Student: Which surface of the Rrf2 family transcriptional regulator does this 63-residue minibinder cover?

The target is: MSANSRLTVATHILAWMALVARRTSDPVTSERIALSVNTNPVVIRRTLGLLAKAGLVESYRGINAGWRLTKRADAITLRDVHSALNESAPFALHPSTPNQACPVGRGIGAALGSVYDSIDDVLRRELAVTTVEDILEKTLAGR

The starting binder is: SSSEAEELRRLYLAWQAEALRNFRRWRAEDGDDDGEGEDAAVARVLRWMERMYTWFADEVLGQ

Here is the predicted structure of the unmutated complex.
Amino acid sequence: MSANSRLTVATHILAWMALVARRTSDPVTSERIALSVNTNPVVIRRTLGLLAKAGLVESYRGINAGWRLTKRADAITLRDVHSALNESAPFALHPSTPNQACPVGRGIGAALGSVYDSIDDVLRRELAVTTVEDILEKTLAGR
Amino acid sequence: SSSEAEELRRLYLAWQAEALRNFRRWRAEDGDDDGEGEDAAVARVLRWMERMYTWFADEVLGQ
């Protein structure tokens, strides 16, 4: 079983954009983001699209085409980013309905669902305490 | 410190080499037909990478 890196890629994009924003107000192209994050441009554009739908970045067209943050990096939590990505919960019930005539099959969804909801709540709360700015500052302090 | 600067330069050059390999690959895969030749595109990207390195060095080295 392997973890997905979608939150990492999105956070990297936003932290990098925050760093660049210290030097210029010009939008940055998805090409430059892809090079800097070292990730396929298709993945970068898809991720930027999700972040834009959530209001975290916006696109510009024309001569000064590219992307910008819509808000300060200290106003974007990792929960905001996680929500923008439409991430699956870490654990999921089986998509097929179990045997409802069996007491285990009848009850397993509710019993495990309750546990999984609690885990997801803790996850979301922990992600809400860390901002993109916090991550950027950690990377700069660790140099 | 000069040892921090040397380390940062080394890390940048490693990233630059990998990023340029990926850029050439992605460009070939996309069938880019914007009229820009590969040599011109690489030169453009390299200039931007060097500018970005300067920005990062200023942030990291506190200079």

Tutor: Its two helices lie across a patch with hydrophobic target residues Trp16, Leu19, Val20 and Leu35, charged neighbours Arg22, Arg23, Glu31 and Arg32, and a polar loop from Asn38 to Asn40. All structures and binding effects here are computed predictions, not measurements. Each round mutates the best design so far, called the template.

Student: How does the first round, p.Asn22Val/p.Arg44Leu/p.Met49Gln/p.Phe56Met, fare?

Tutor: It scores below the start, which remains the template. Originally, binder Asn22 hydrogen-bonds to target Asn38, Arg44 forms a salt bridge with target Glu31, and Phe56 rests on target Leu19, while Met49 has no regular partner. Valine and leucine cannot make those polar links, but the variant cannot be placed reliably, and no single mutation can be blamed.

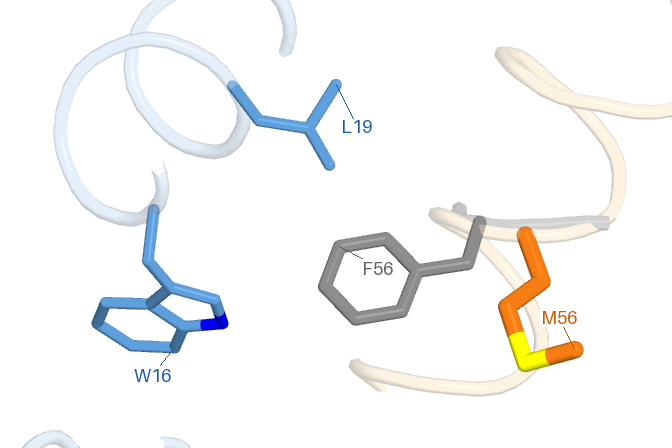
Binder p.Phe56Met is overlaid on the template's pose by target Trp16 and Leu19, with the old side chain gray, the new one orange and target residues blue. Here and below, any dashes link polar atoms that lie close in one sampled model; a bond that most other predictions lack is treated as absent in the text.

Student: What about p.Asp33Asn/p.Met52Asp, in the loop and second helix?

Tutor: The pair is predicted to stabilize the complex and is carried forward. Binder position 52 trades packing on target Trp16 for a salt bridge with Arg32, probably the main gain, since position 33 makes no lasting contact either way. Among other shifts, binder Asp30 gains a hydrogen bond to target Asn40, while binder Phe23 loses packing.

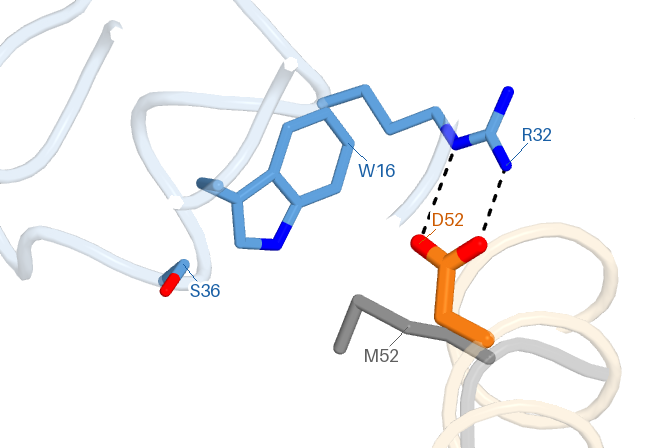
Binder p.Met52Asp is shown with target Trp16, Arg32 and Ser36.

Student: And p.Trp26Gly/p.Phe56Asp, one in each helix?

Tutor: That is predicted to be severely damaging, and it is dropped. Binder Trp26 covers target Ala34 and Asn38 through Pro41, while Phe56 sits against target Trp16, Leu19 and Val20. No dependable arrangement emerges for the variant, plausibly because glycine removes a broad ring and aspartate brings charge to a hydrophobic patch.

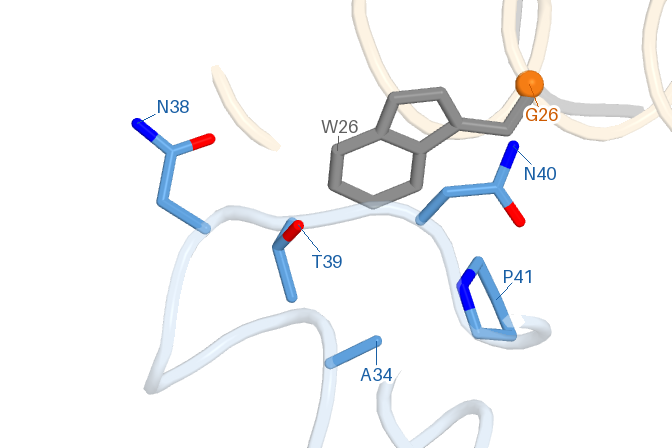
Binder p.Trp26Gly is overlaid on the template's pose by target Ala34 and Asn38 through Pro41.

Student: What does p.Asp52Asn do?

Tutor: It scores far below the template, so Asp52 stays. Asparagine has nearly the same shape but lacks the charge for a salt bridge with target Arg32. That suggests the charge matters, although the variant's own contacts are uncertain.

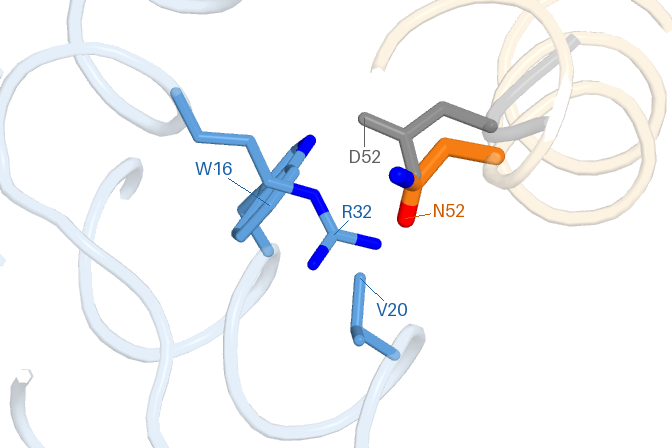
Binder p.Asp52Asn is overlaid on the template's pose near target Trp16, Val20 and Arg32.

Student: How about p.Asp30Gln, in the first helix?

Tutor: It is predicted to destabilize the complex greatly and is discarded. Binder Asp30 hydrogen-bonds to target Asn40, and the longer, neutral glutamine may fit that spot poorly. Where this variant would sit is unclear.

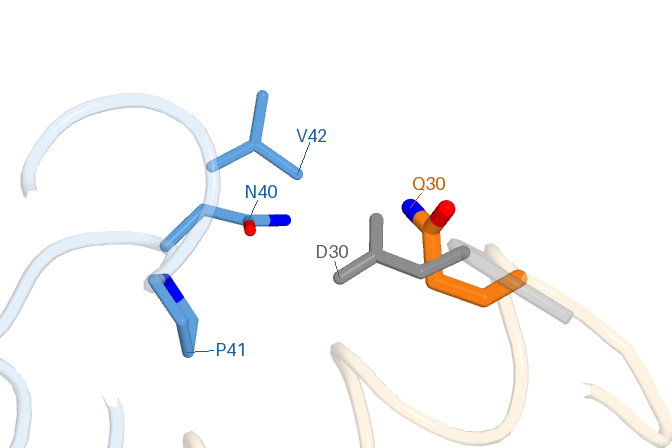
Binder p.Asp30Gln is superimposed on the template's pose beside target Asn40, Pro41 and Val42.

Student: What comes of p.Glu18Ala/p.Glu29Leu/p.Asp30Trp/p.Val45Phe?

Tutor: It scores far below the template, which stands. In the template, Glu18 and Asp30 hydrogen-bond to target Asn38 and Asn40 respectively, Glu29 grazes Asn40, and Val45 leans on target Leu35. Lost polar links or added bulk could be responsible, but the mutations come together and give no trustworthy structure.

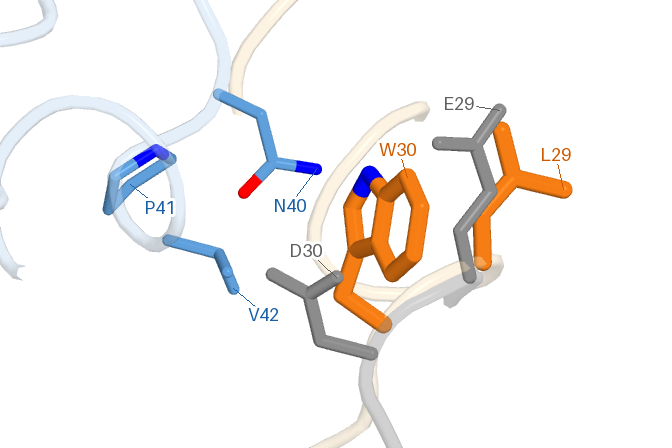
Binder p.Glu29Leu/p.Asp30Trp is overlaid on the template's pose near target Asn40, Pro41 and Val42.

Student: And p.Trp26Thr/p.Met49Ile?

Tutor: The pair is predicted to be highly damaging and is left behind. Threonine is probably too small to replace binder Trp26 across the target loop, whereas Met49 only brushes target Leu35. The binding mode is unresolved, and suspicion falls on losing Trp26, though it is never mutated alone.

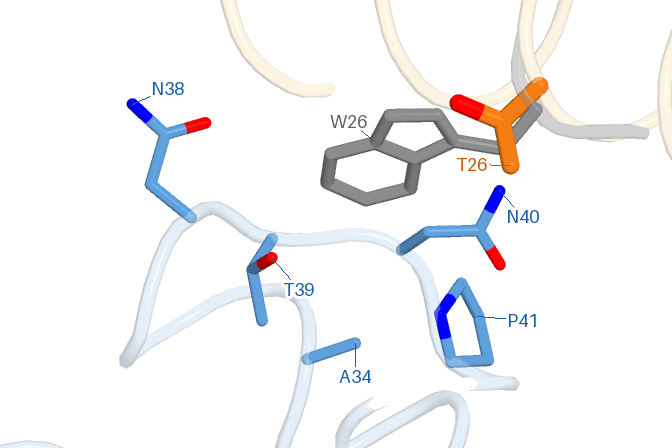
Binder p.Trp26Thr is superimposed on the template's pose by target Ala34 and Asn38 through Pro41.

Student: What happens with p.Phe23Glu, in the first helix?

Tutor: It is predicted to destabilize the complex strongly, so Phe23 stays. The ring only skims target Glu31, so lost packing hardly explains this. A glutamate there might be repelled by Glu31, but the variant's placement is too uncertain to tell.

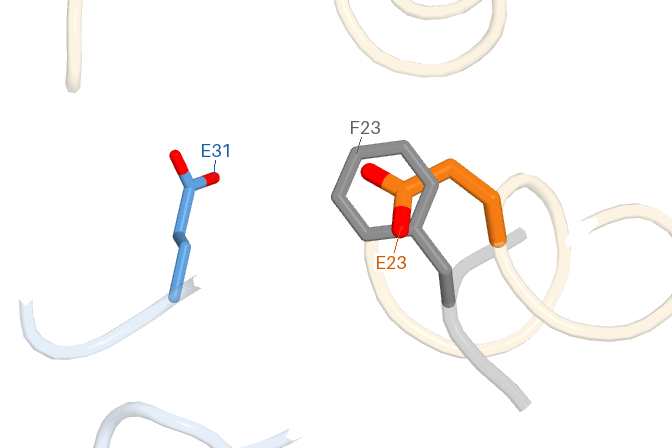
Binder p.Phe23Glu is overlaid on the template's pose beside target Glu31.

Student: And p.Arg44Ala, in the second helix?

Tutor: It scores far below the template and is not kept. Alanine cannot form the salt bridge from binder Arg44 to target Glu31, and no convincing complex emerges. Together with the first round, which also removes this arginine, that suggests the bridge helps anchor the binder.

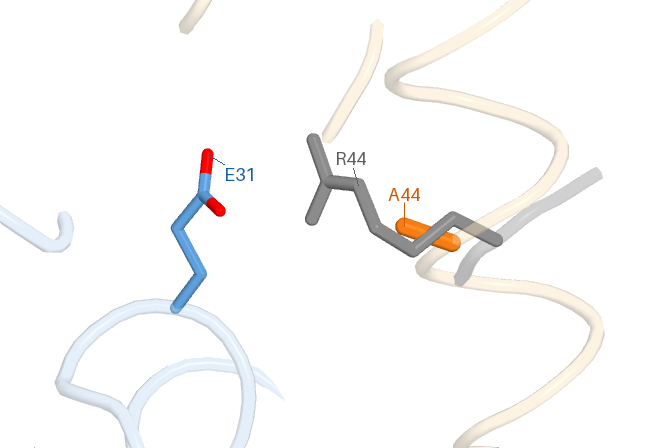
Binder p.Arg44Ala is superimposed on the template's pose next to target Glu31.

Student: How does p.Trp15Tyr do, in the first helix?

Tutor: It is predicted to be advantageous and enters the template. Like tryptophan, binder Tyr15 lies against target Leu35 and hydrogen-bonds to its backbone, but it also contacts Asn38. A narrower ring tipped with a hydroxyl may fit better where the target's helix meets its loop.

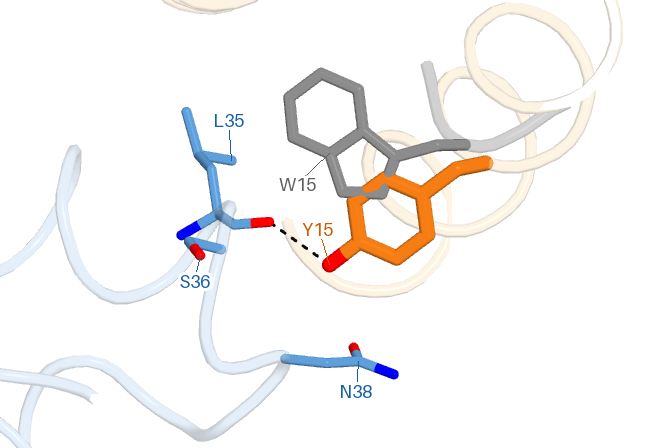
Binder p.Trp15Tyr is shown with target Leu35, Ser36 and Asn38.

Student: What about p.Val45Ala, in the second helix?

Tutor: It scores above the template and is kept. Alanine still touches target Leu35, and binder Phe23 now does too. Binder Tyr15 adds a hydrogen bond to the backbone of target Ser36, and the backbone of binder Trp55 gains one to target Arg23. The smaller side chain may let the binder settle closer, and alanine also suits helices better than valine.

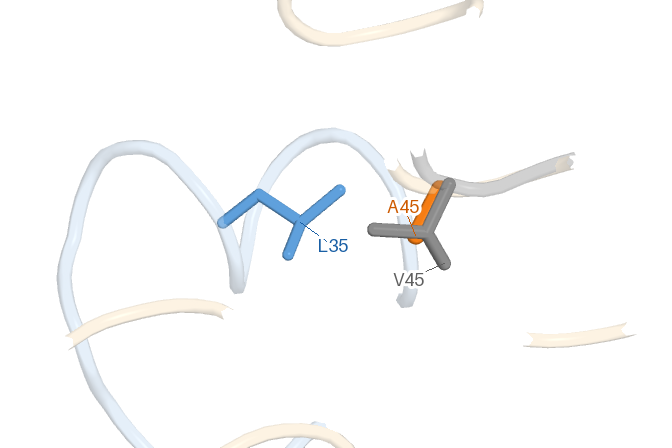
Binder p.Val45Ala appears beside target Leu35.

Student: What does the charge reversal p.Glu18Lys do?

Tutor: It is predicted to stabilize the complex and joins the template. Binder Glu18 hydrogen-bonds to target Asn38, whereas lysine finds no consistent partner on the target. The contacts do not explain this gain.

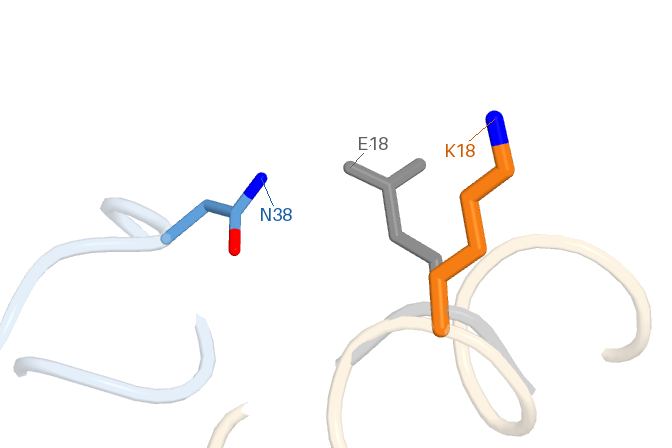
Binder p.Glu18Lys is shown with target Asn38.

Student: And going back with p.Tyr15Trp?

Tutor: That scores below the template, so tyrosine remains. Tryptophan keeps the packing on target Leu35 and Asn38 and the bond to the Leu35 backbone, but loses the bond to Ser36. Binder Trp48 also slips off Leu35. Tyrosine thus comes out ahead in two backgrounds, perhaps because its hydroxyl meets this stretch of backbone better.

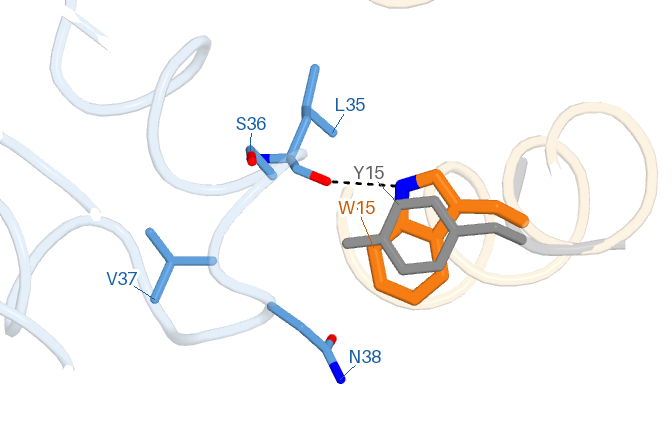
Binder p.Tyr15Trp appears with target Leu35, Ser36, Val37 and Asn38.

Student: What about another reversal, p.Asp52Met?

Tutor: It is predicted to be very damaging, and Asp52 is retained. Methionine nestles against target Trp16 and Val20 but gives up the salt bridge with Arg32, and binder Asp30 loses its bond to target Asn40. Since both methionine and asparagine fall well short, negative charge seems to be what this position needs.

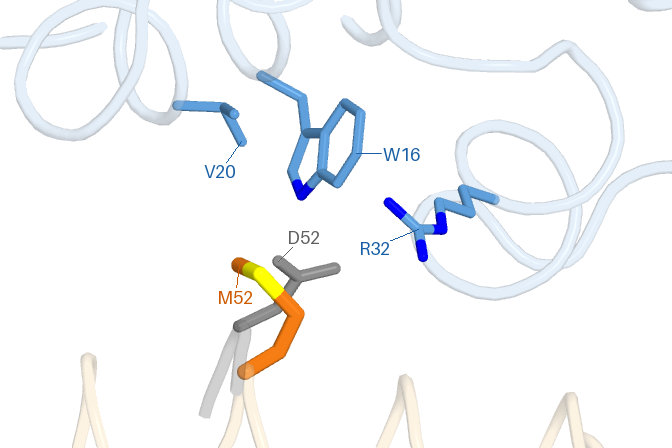
Binder p.Asp52Met is shown among target Trp16, Val20 and Arg32.

Student: How does p.Gln16Arg/p.Ala28Arg/p.Gly37Asp/p.Arg51Gln fare?

Tutor: The set is predicted to be advantageous, and all four are carried forward. Binder positions 16 and 28, in the first helix, and 37, in the loop, have no persistent target contact before or after. In the second helix, Arg51 lies near the like-charged target Arg32, while glutamine is neutral and makes no regular contact. Relief of repulsion is plausible, but that mutation is not tested alone.

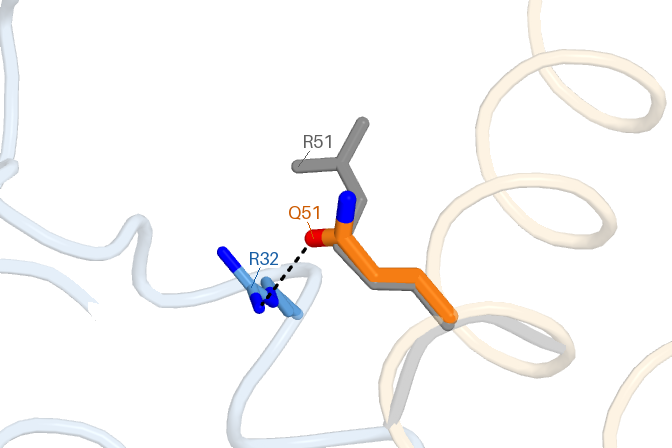
Binder p.Arg51Gln appears with target Arg32.

Student: And p.Met49Arg, in the second helix?

Tutor: It is predicted to destabilize the complex severely, so Met49 stays. Both side chains lie against target Leu35, but with arginine, binder Tyr15 loses its packing on Leu35 and its bonds to the target backbone. A new salt bridge from binder Arg27 to target Glu31 does not compensate. Charge beside Leu35 probably disturbs the hydrophobic cluster around it.

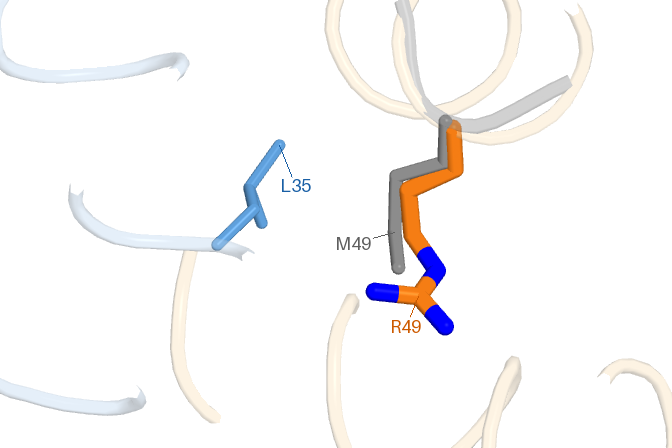
Binder p.Met49Arg is shown against target Leu35.

Student: Which design is best overall?

Tutor: The template from round fifteen, which scores far above the start and has a confidently predicted interface. It carries p.Trp15Tyr/p.Gln16Arg/p.Glu18Lys/p.Ala28Arg/p.Asp33Asn/p.Gly37Asp/p.Val45Ala/p.Arg51Gln/p.Met52Asp.

Its sequence is: SSSEAEELRRLYLAYRAKALRNFRRWRREDGDNDGEDEDAAVARALRWMEQDYTWFADEVLGQ

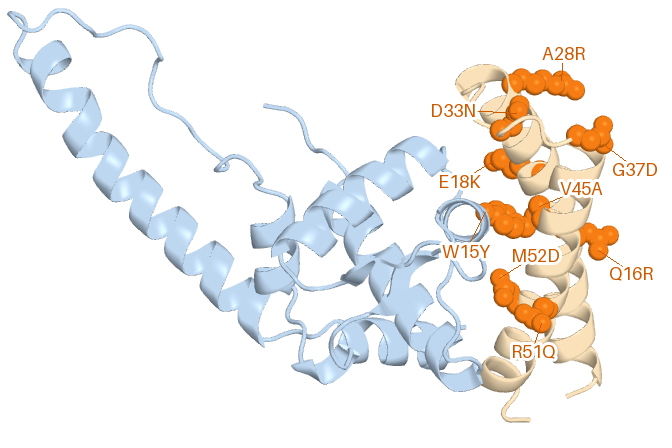
The whole final complex shows the target in pale blue and the binder in pale orange, with side chains that differ from the start as orange spheres.

Student: So what does this target want from a binder?

Tutor: The predictions favor a hydrophobic cradle around target Leu35, made of binder Phe23, Trp48, Met49 and a small Ala45, with Tyr15 bonding to the adjacent target backbone. Around it, they favor matched polar partners: binder Asp52 for target Arg32, Arg44 for target Glu31, and Asp30 for target Asn40, each supported by a single mutation.

With less direct evidence, they favor large rings at binder Trp26, over the target loop, and Phe56, against target Trp16, Leu19 and Val20. Binder Asp58 and Glu59 meet the target's Arg22 and Arg23 patch, though neither is ever mutated. The predictions argue against neutral side chains at binder positions 30, 44 and 52, glutamate at 23, arginine at 49 and, more tentatively, a positive charge facing target Arg32.